Interviewer: What chemical problem does this site pose?

Designer: The target, the NIF3/CutA domain of Bacillus subtilis YqfO, presents helices and a loop where hydrophobic side chains lie among charged ones. A binder has to cover the greasy parts without stranding charges away from water. The structures and outcomes we discuss are all computed predictions, with no assay behind them.

Interviewer: The target sequence is: MVQISFYVPEIDLEIVKNAMFDAGAGRYNNYEQCAWQTIGMGQFKPIGDAHPTIGLLDKLEVIKEYKVEMICTDDHLPRALEAMKFAHPYEEIAYTVIKMENQ

The starting minibinder, 71 residues long, is: LRLNLDGLSPANYRAARWFAEMHRGAVGQRRRLLRRMARDGEISPAQGRRMFRAYRAMMDRKLLRTVDDLR

How do they meet?

Designer: In the model, the binder's first helix runs across target I11, I15, A83 and F86, while its second meets F86 and the loop beyond. Each variant is built on the current lead and compared with it, beginning with this design.

Interviewer: What happens with R to M at position 30?

Designer: It is predicted to weaken binding greatly. Binder R30, in the first helix, touches target I11, hydrogen-bonds to its backbone and forms a salt bridge with D12. Methionine can make neither polar interaction, and the variant has no reliable placement. This particular design may depend on those bonds.

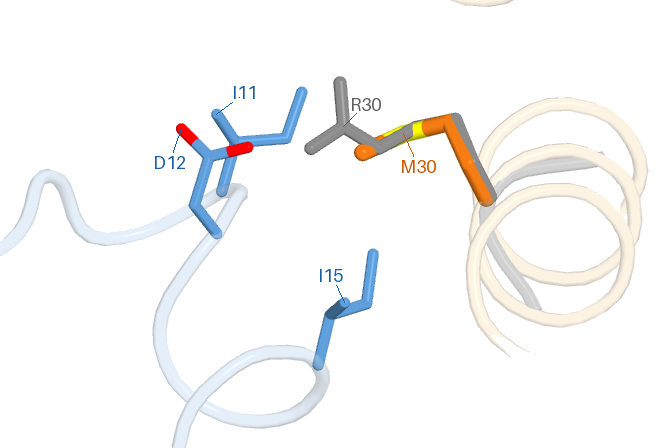
R to M at position 30, overlaid on the earlier pose near target I11, D12 and I15, with the old side chain gray, the new one orange and target residues blue. Only one of the repeated predictions is pictured each time, with dashes for its possible hydrogen bonds; only those that persist from model to model count as bonds in the text.

Interviewer: And W to E at position 18, with Q to K at position 29?

Designer: That is a large predicted loss. In the first helix, W18 covers target A23, R79 and A83, and Q29 rests against I15. The variant settles into no dependable pose. Trading a broad ring for a small acid could be costly, but either replacement may be responsible.

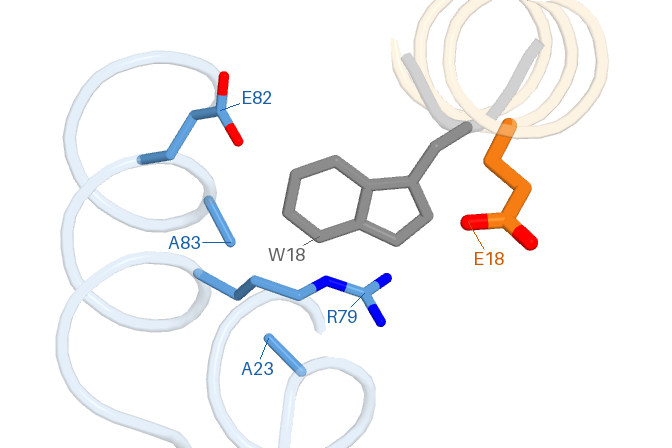
W to E at position 18, beside target A23, R79, E82 and A83.

Interviewer: What about L to V at position 33 and K to D at position 62?

Designer: The pair ranks far lower, and its placement is uncertain. L33, in the first helix, touches target I11. K62, in the second, lies against F86 and hydrogen-bonds to the backbone of K85, F86 and H88. Lysine suits the carbonyls exposed where a helix ends, whereas aspartate would probably repel them. The shorter valine may contribute too.

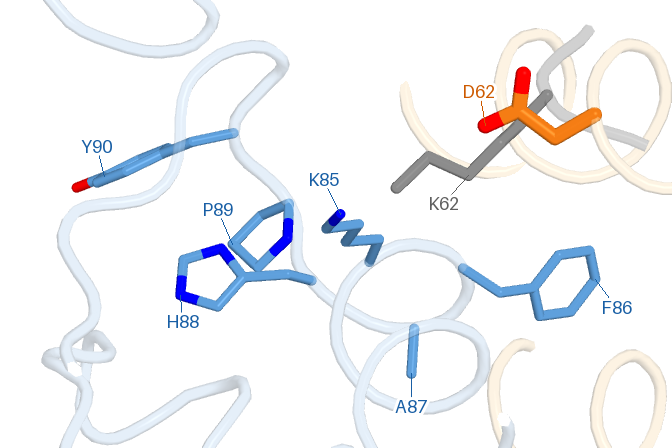
K to D at position 62, near target K85, F86 and H88.

Interviewer: How do G to K at position 25 and T to A at position 66 fare?

Designer: They bring a large predicted gain, and this becomes the current lead. G25, in the first helix, has no consistent partner, while K25 forms a salt bridge with target D22. In the second helix, T66 only grazes F86, whereas A66 sits against it. Both new residues also favor helices more than the old ones, which may help, though the credit cannot be divided.

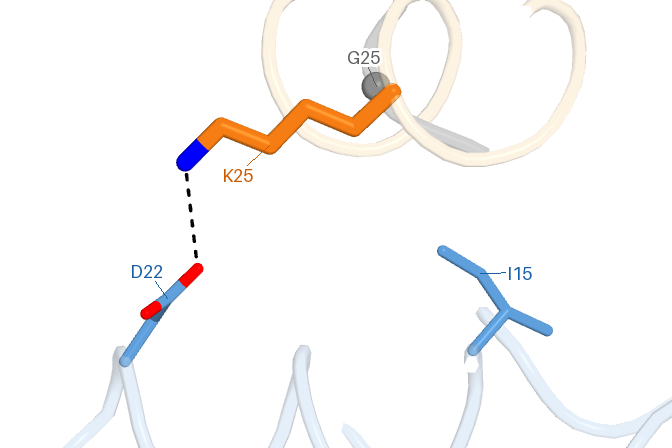
G to K at position 25, with target I15 and D22.

Interviewer: Take Q to R at position 29, with L to Y at position 34.

Designer: The predicted effect is strongly negative. R29 keeps glutamine's contact with target I15, and Y34 leans on I11, which leucine hardly reaches. However, binder W18 loses target R79, A26 loses I15, and R30 loses its bond to the I11 backbone. The bulkier pair may push the first helix out of position.

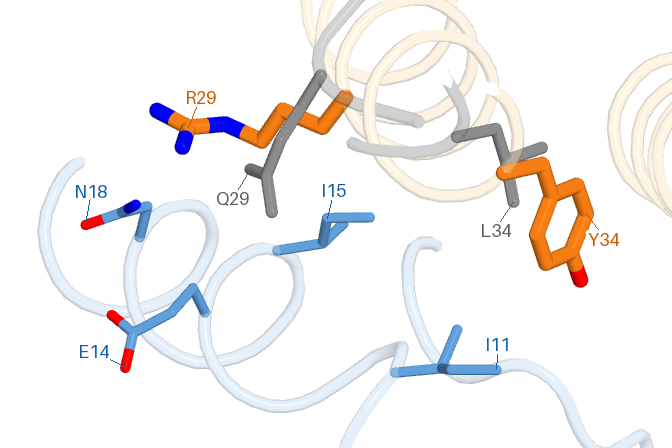
Q to R at position 29 and L to Y at position 34, near target I11, E14, I15 and N18.

Interviewer: What does M to L at position 59 do?

Designer: It ranks much lower. M59 extends from the second helix to lie against target F86, but leucine only brushes the ring, and binder A26 also loses I15. Both side chains are hydrophobic, so the likely explanation is the reach and flexibility of an unbranched chain.

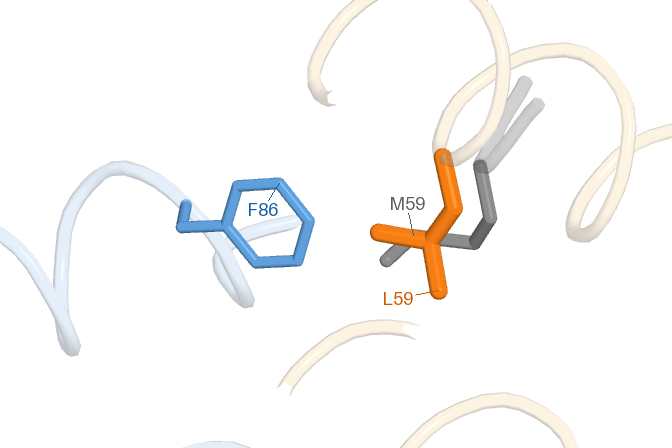
M to L at position 59, beside target F86.

Interviewer: And F to Y at position 19, with A to E at position 26?

Designer: Predicted binding is about the same, so the current lead stays. In the first helix, Y19 keeps phenylalanine's contacts with target E82 and F86 and adds a hydrogen bond to E82. E26 extends alanine's I15 contact to F86 and A87. Binder Q29 bonds to N18 and R30 reaches I15, but L63 loses F86. The cost of placing an acid among hydrophobic groups may offset the additions.

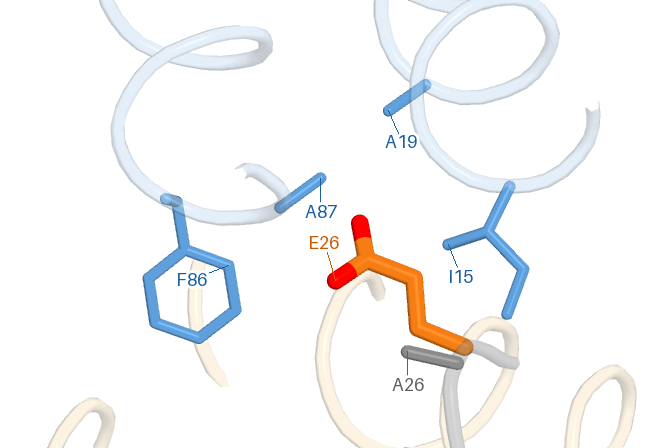
A to E at position 26, among target I15, A19, F86 and A87.

Interviewer: What about R to I at position 30?

Designer: The predicted loss is large, with no trustworthy pose. Isoleucine cannot reproduce arginine's bonds to target D12 and the I11 backbone, and its short, branched shape may also fit poorly against I11.

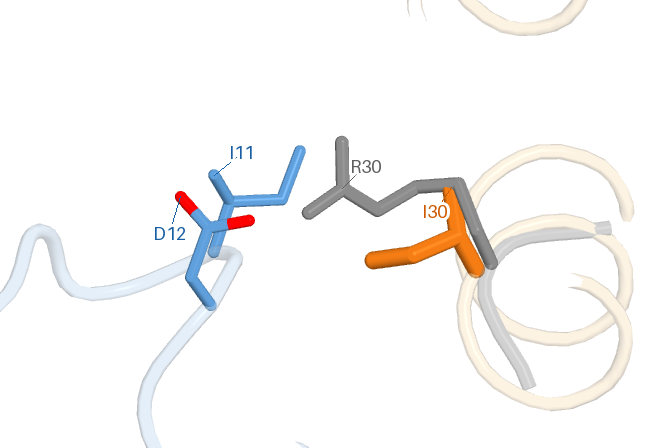
R to I at position 30, overlaid on the earlier pose beside target I11 and D12.

Interviewer: How about K to E at position 62, with A to Q at position 66?

Designer: Together they are predicted to weaken binding sharply, leaving the placement unresolved. Glutamate cannot donate lysine's hydrogen bonds to the target backbone, and glutamine may crowd F86 where alanine fits. Both variants with an acid at position 62 fare badly, although each carries another replacement.

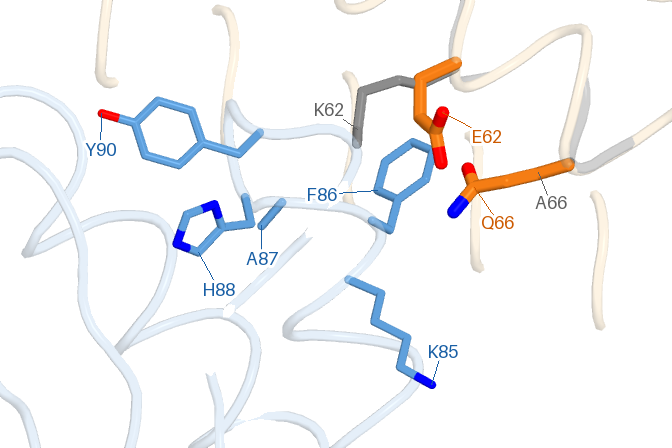
K to E at position 62 and A to Q at position 66, overlaid on the earlier pose near target K85, F86 and H88.

Interviewer: And K to F at position 25?

Designer: That ranks lower. The salt bridge to target D22 gives way to a ring against I15. Binder W18 gains a hydrogen bond to D22 but loses E82, M22 shifts from A83 to A19, and Q29 loses I15. The ring seems to disturb how the first helix sits.

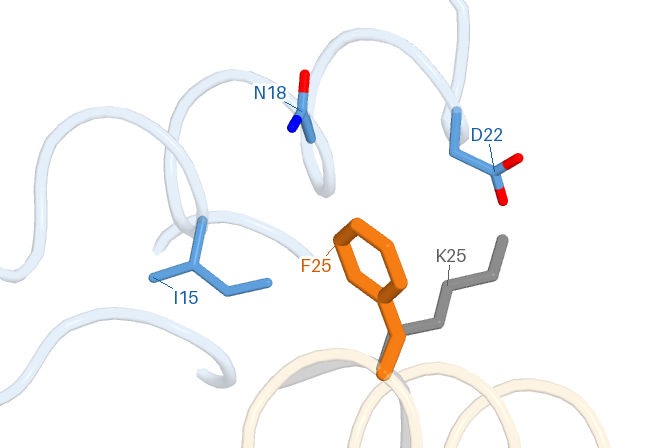
K to F at position 25, near target I15, N18 and D22.

Interviewer: What comes of R to K at position 65?

Designer: The predicted effect is negligible, and it is not kept. R65, in the second helix, forms a salt bridge with target E91, while lysine finds no steady partner. That bridge apparently adds little.

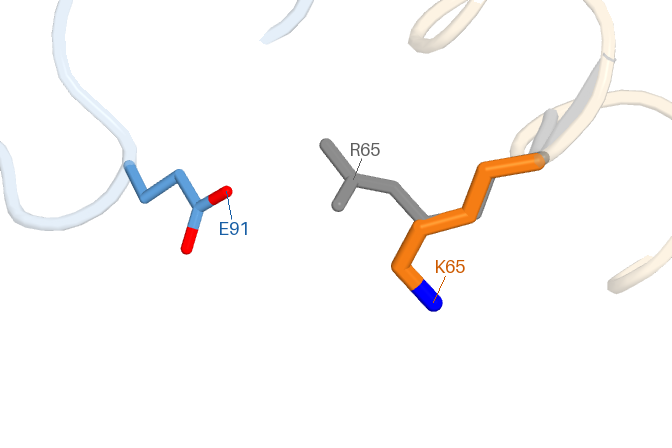
R to K at position 65, with target E91.

Interviewer: What does R to M at position 30 do on the current lead?

Designer: Here it is predicted to strengthen binding, and it is carried forward. M30 gives up arginine's polar bonds but nestles against target I11 and I15. Binder Q29 gains a hydrogen bond to N18, while A26 loses its hold on I15. The only differences from the earlier methionine variant are K25 and A66. They may steady the complex enough for a flexible hydrophobic chain to pay off, although branched isoleucine ranks far lower even with them.

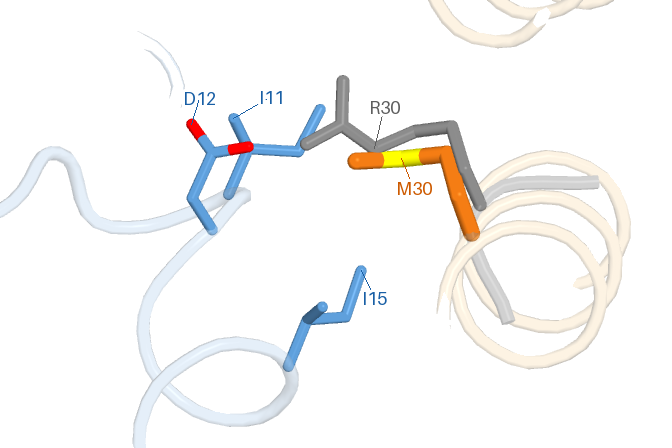
R to M at position 30, beside target I11, D12 and I15.

Interviewer: And F to Y at position 19, with M to R at position 58?

Designer: The pair ranks higher and becomes the current lead. Y19 again adds a hydrogen bond to target E82 while preserving the ring's contacts. In the second helix, R58 keeps methionine's contact with P89 and forms a salt bridge with D12, the former partner of binder R30. Adding polar bonds without sacrificing packing plausibly helps, but neither replacement appears alone.

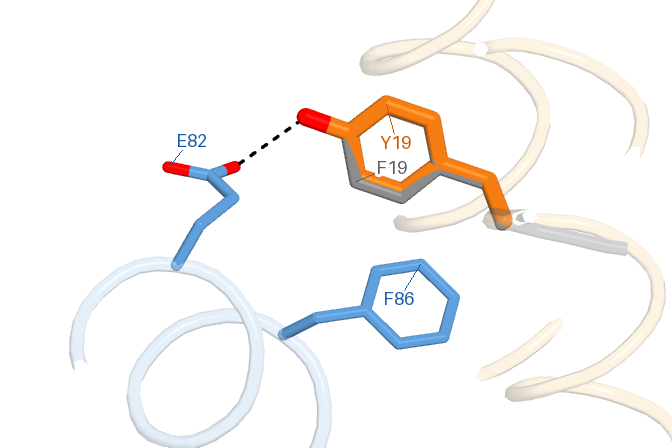
F to Y at position 19, with target E82 and F86.

Interviewer: What about Q to A at position 29, with M to R at position 59?

Designer: The ranking hardly moves, so neither is adopted. A29 still touches target I15 but cannot bond to N18. R59 exchanges methionine's packing against F86 for contact with A87 and hydrogen bonds to the backbone of both. Binder A66 regains F86, while R58 loses D12 and P89. These changes may roughly cancel.

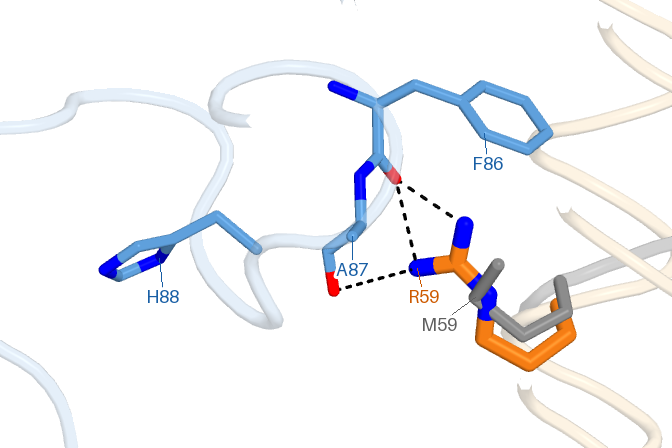
M to R at position 59, near target F86, A87 and H88.

Interviewer: How do K to H at position 25 and R to N at position 65 compare?

Designer: There is no clear predicted gain or loss, and the current lead stands. H25 only skims target D22, and N65 has no stable contact. Both salt bridges disappear, which suggests that neither is essential.

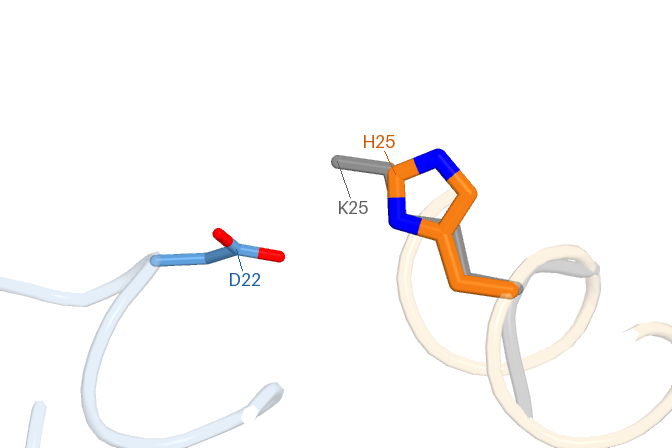
K to H at position 25, beside target D22.

Interviewer: And A to V at position 26?

Designer: It ranks about level and is not retained. Valine meets target I15, which alanine now scarcely reaches, but binder R58 loses its bridge to D12. The extra packing brings no net predicted benefit.

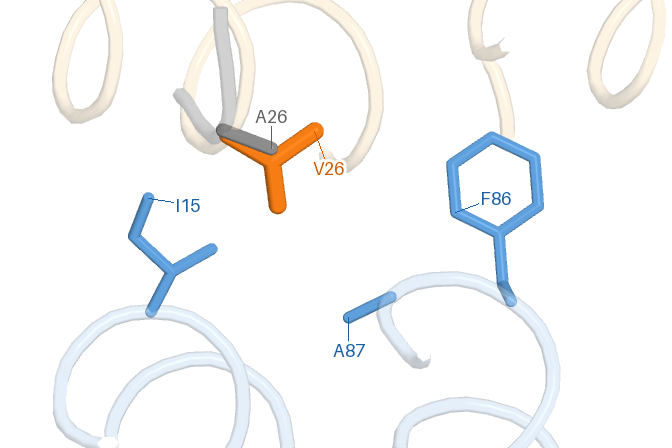
A to V at position 26, near target I15, F86 and A87.

Interviewer: What about K to N at position 25?

Designer: Predicted binding is essentially unchanged, so lysine stays. Asparagine makes only glancing contact with target D22 in place of the salt bridge. The earlier gain may therefore owe more to removing glycine, or to A66, than to that charge pair.

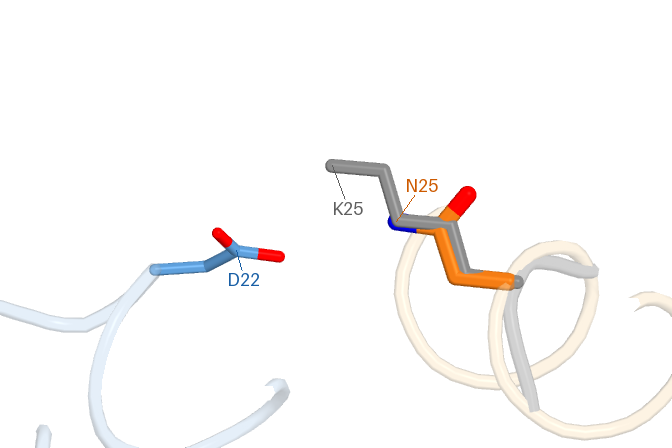
K to N at position 25, beside target D22.

Interviewer: And L to I at position 34?

Designer: The predicted effect is neutral, and leucine remains. L34 only grazes target I11 and isoleucine makes no lasting contact, so there is probably little to lose at this edge.

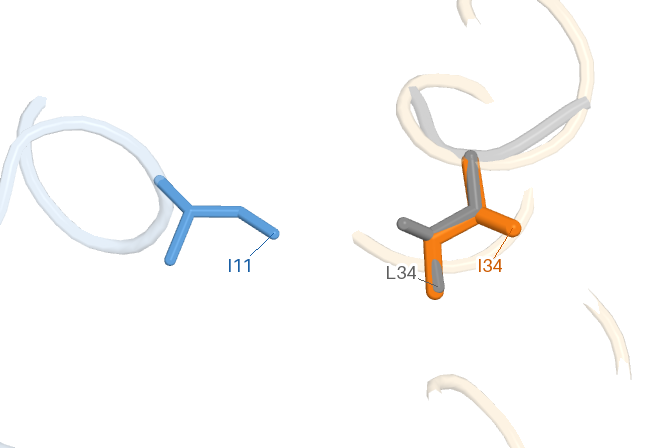
L to I at position 34, near target I11.

Interviewer: Which design ranks highest overall?

Designer: The current lead, which carries Y19, K25, M30, R58 and A66. It ranks far above the start, with a confidently predicted interface. Its sequence is: LRLNLDGLSPANYRAARWYAEMHRKAVGQMRRLLRRMARDGEISPAQGRRMFRAYRARMDRKLLRAVDDLR

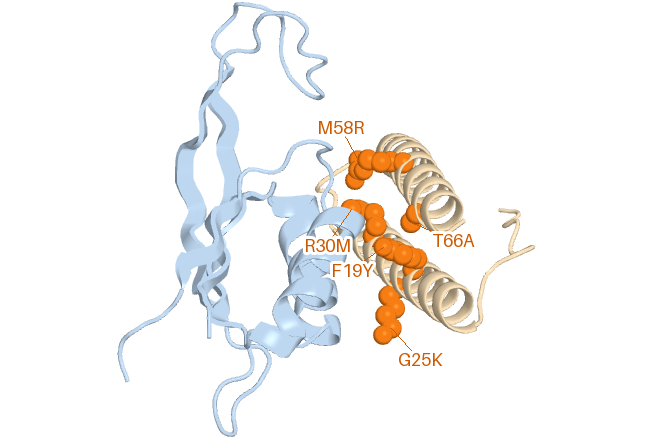
The whole final complex, with the target pale blue, the binder pale orange and side chains that differ from the start as orange spheres.

Interviewer: What does this target want from a binder?

Designer: The predictions favor surrounding target F86 with binder Y19, M22, H23, M59 and K62. Position 59 appears to need a long, unbranched side chain, and lysine at 62 suits the backbone where the target helix ends. W18 supplies a broad ring against target R79 and E82. Target I11 and I15 are covered by L33, Q29 and M30, though methionine is favored only with K25 and A66 in place.

Around that core, the predictions favor Y19 and R58 as a pair, reaching target E82 and D12. Position 25 accepts several polar residues, and the salt bridges from 25 and 65 look dispensable.

They argue against isoleucine at 30, leucine at 59 and phenylalanine at 25. With less certainty, because these replacements come in pairs, they also disfavor acids at 18 and 62 and added bulk at 29 and 34.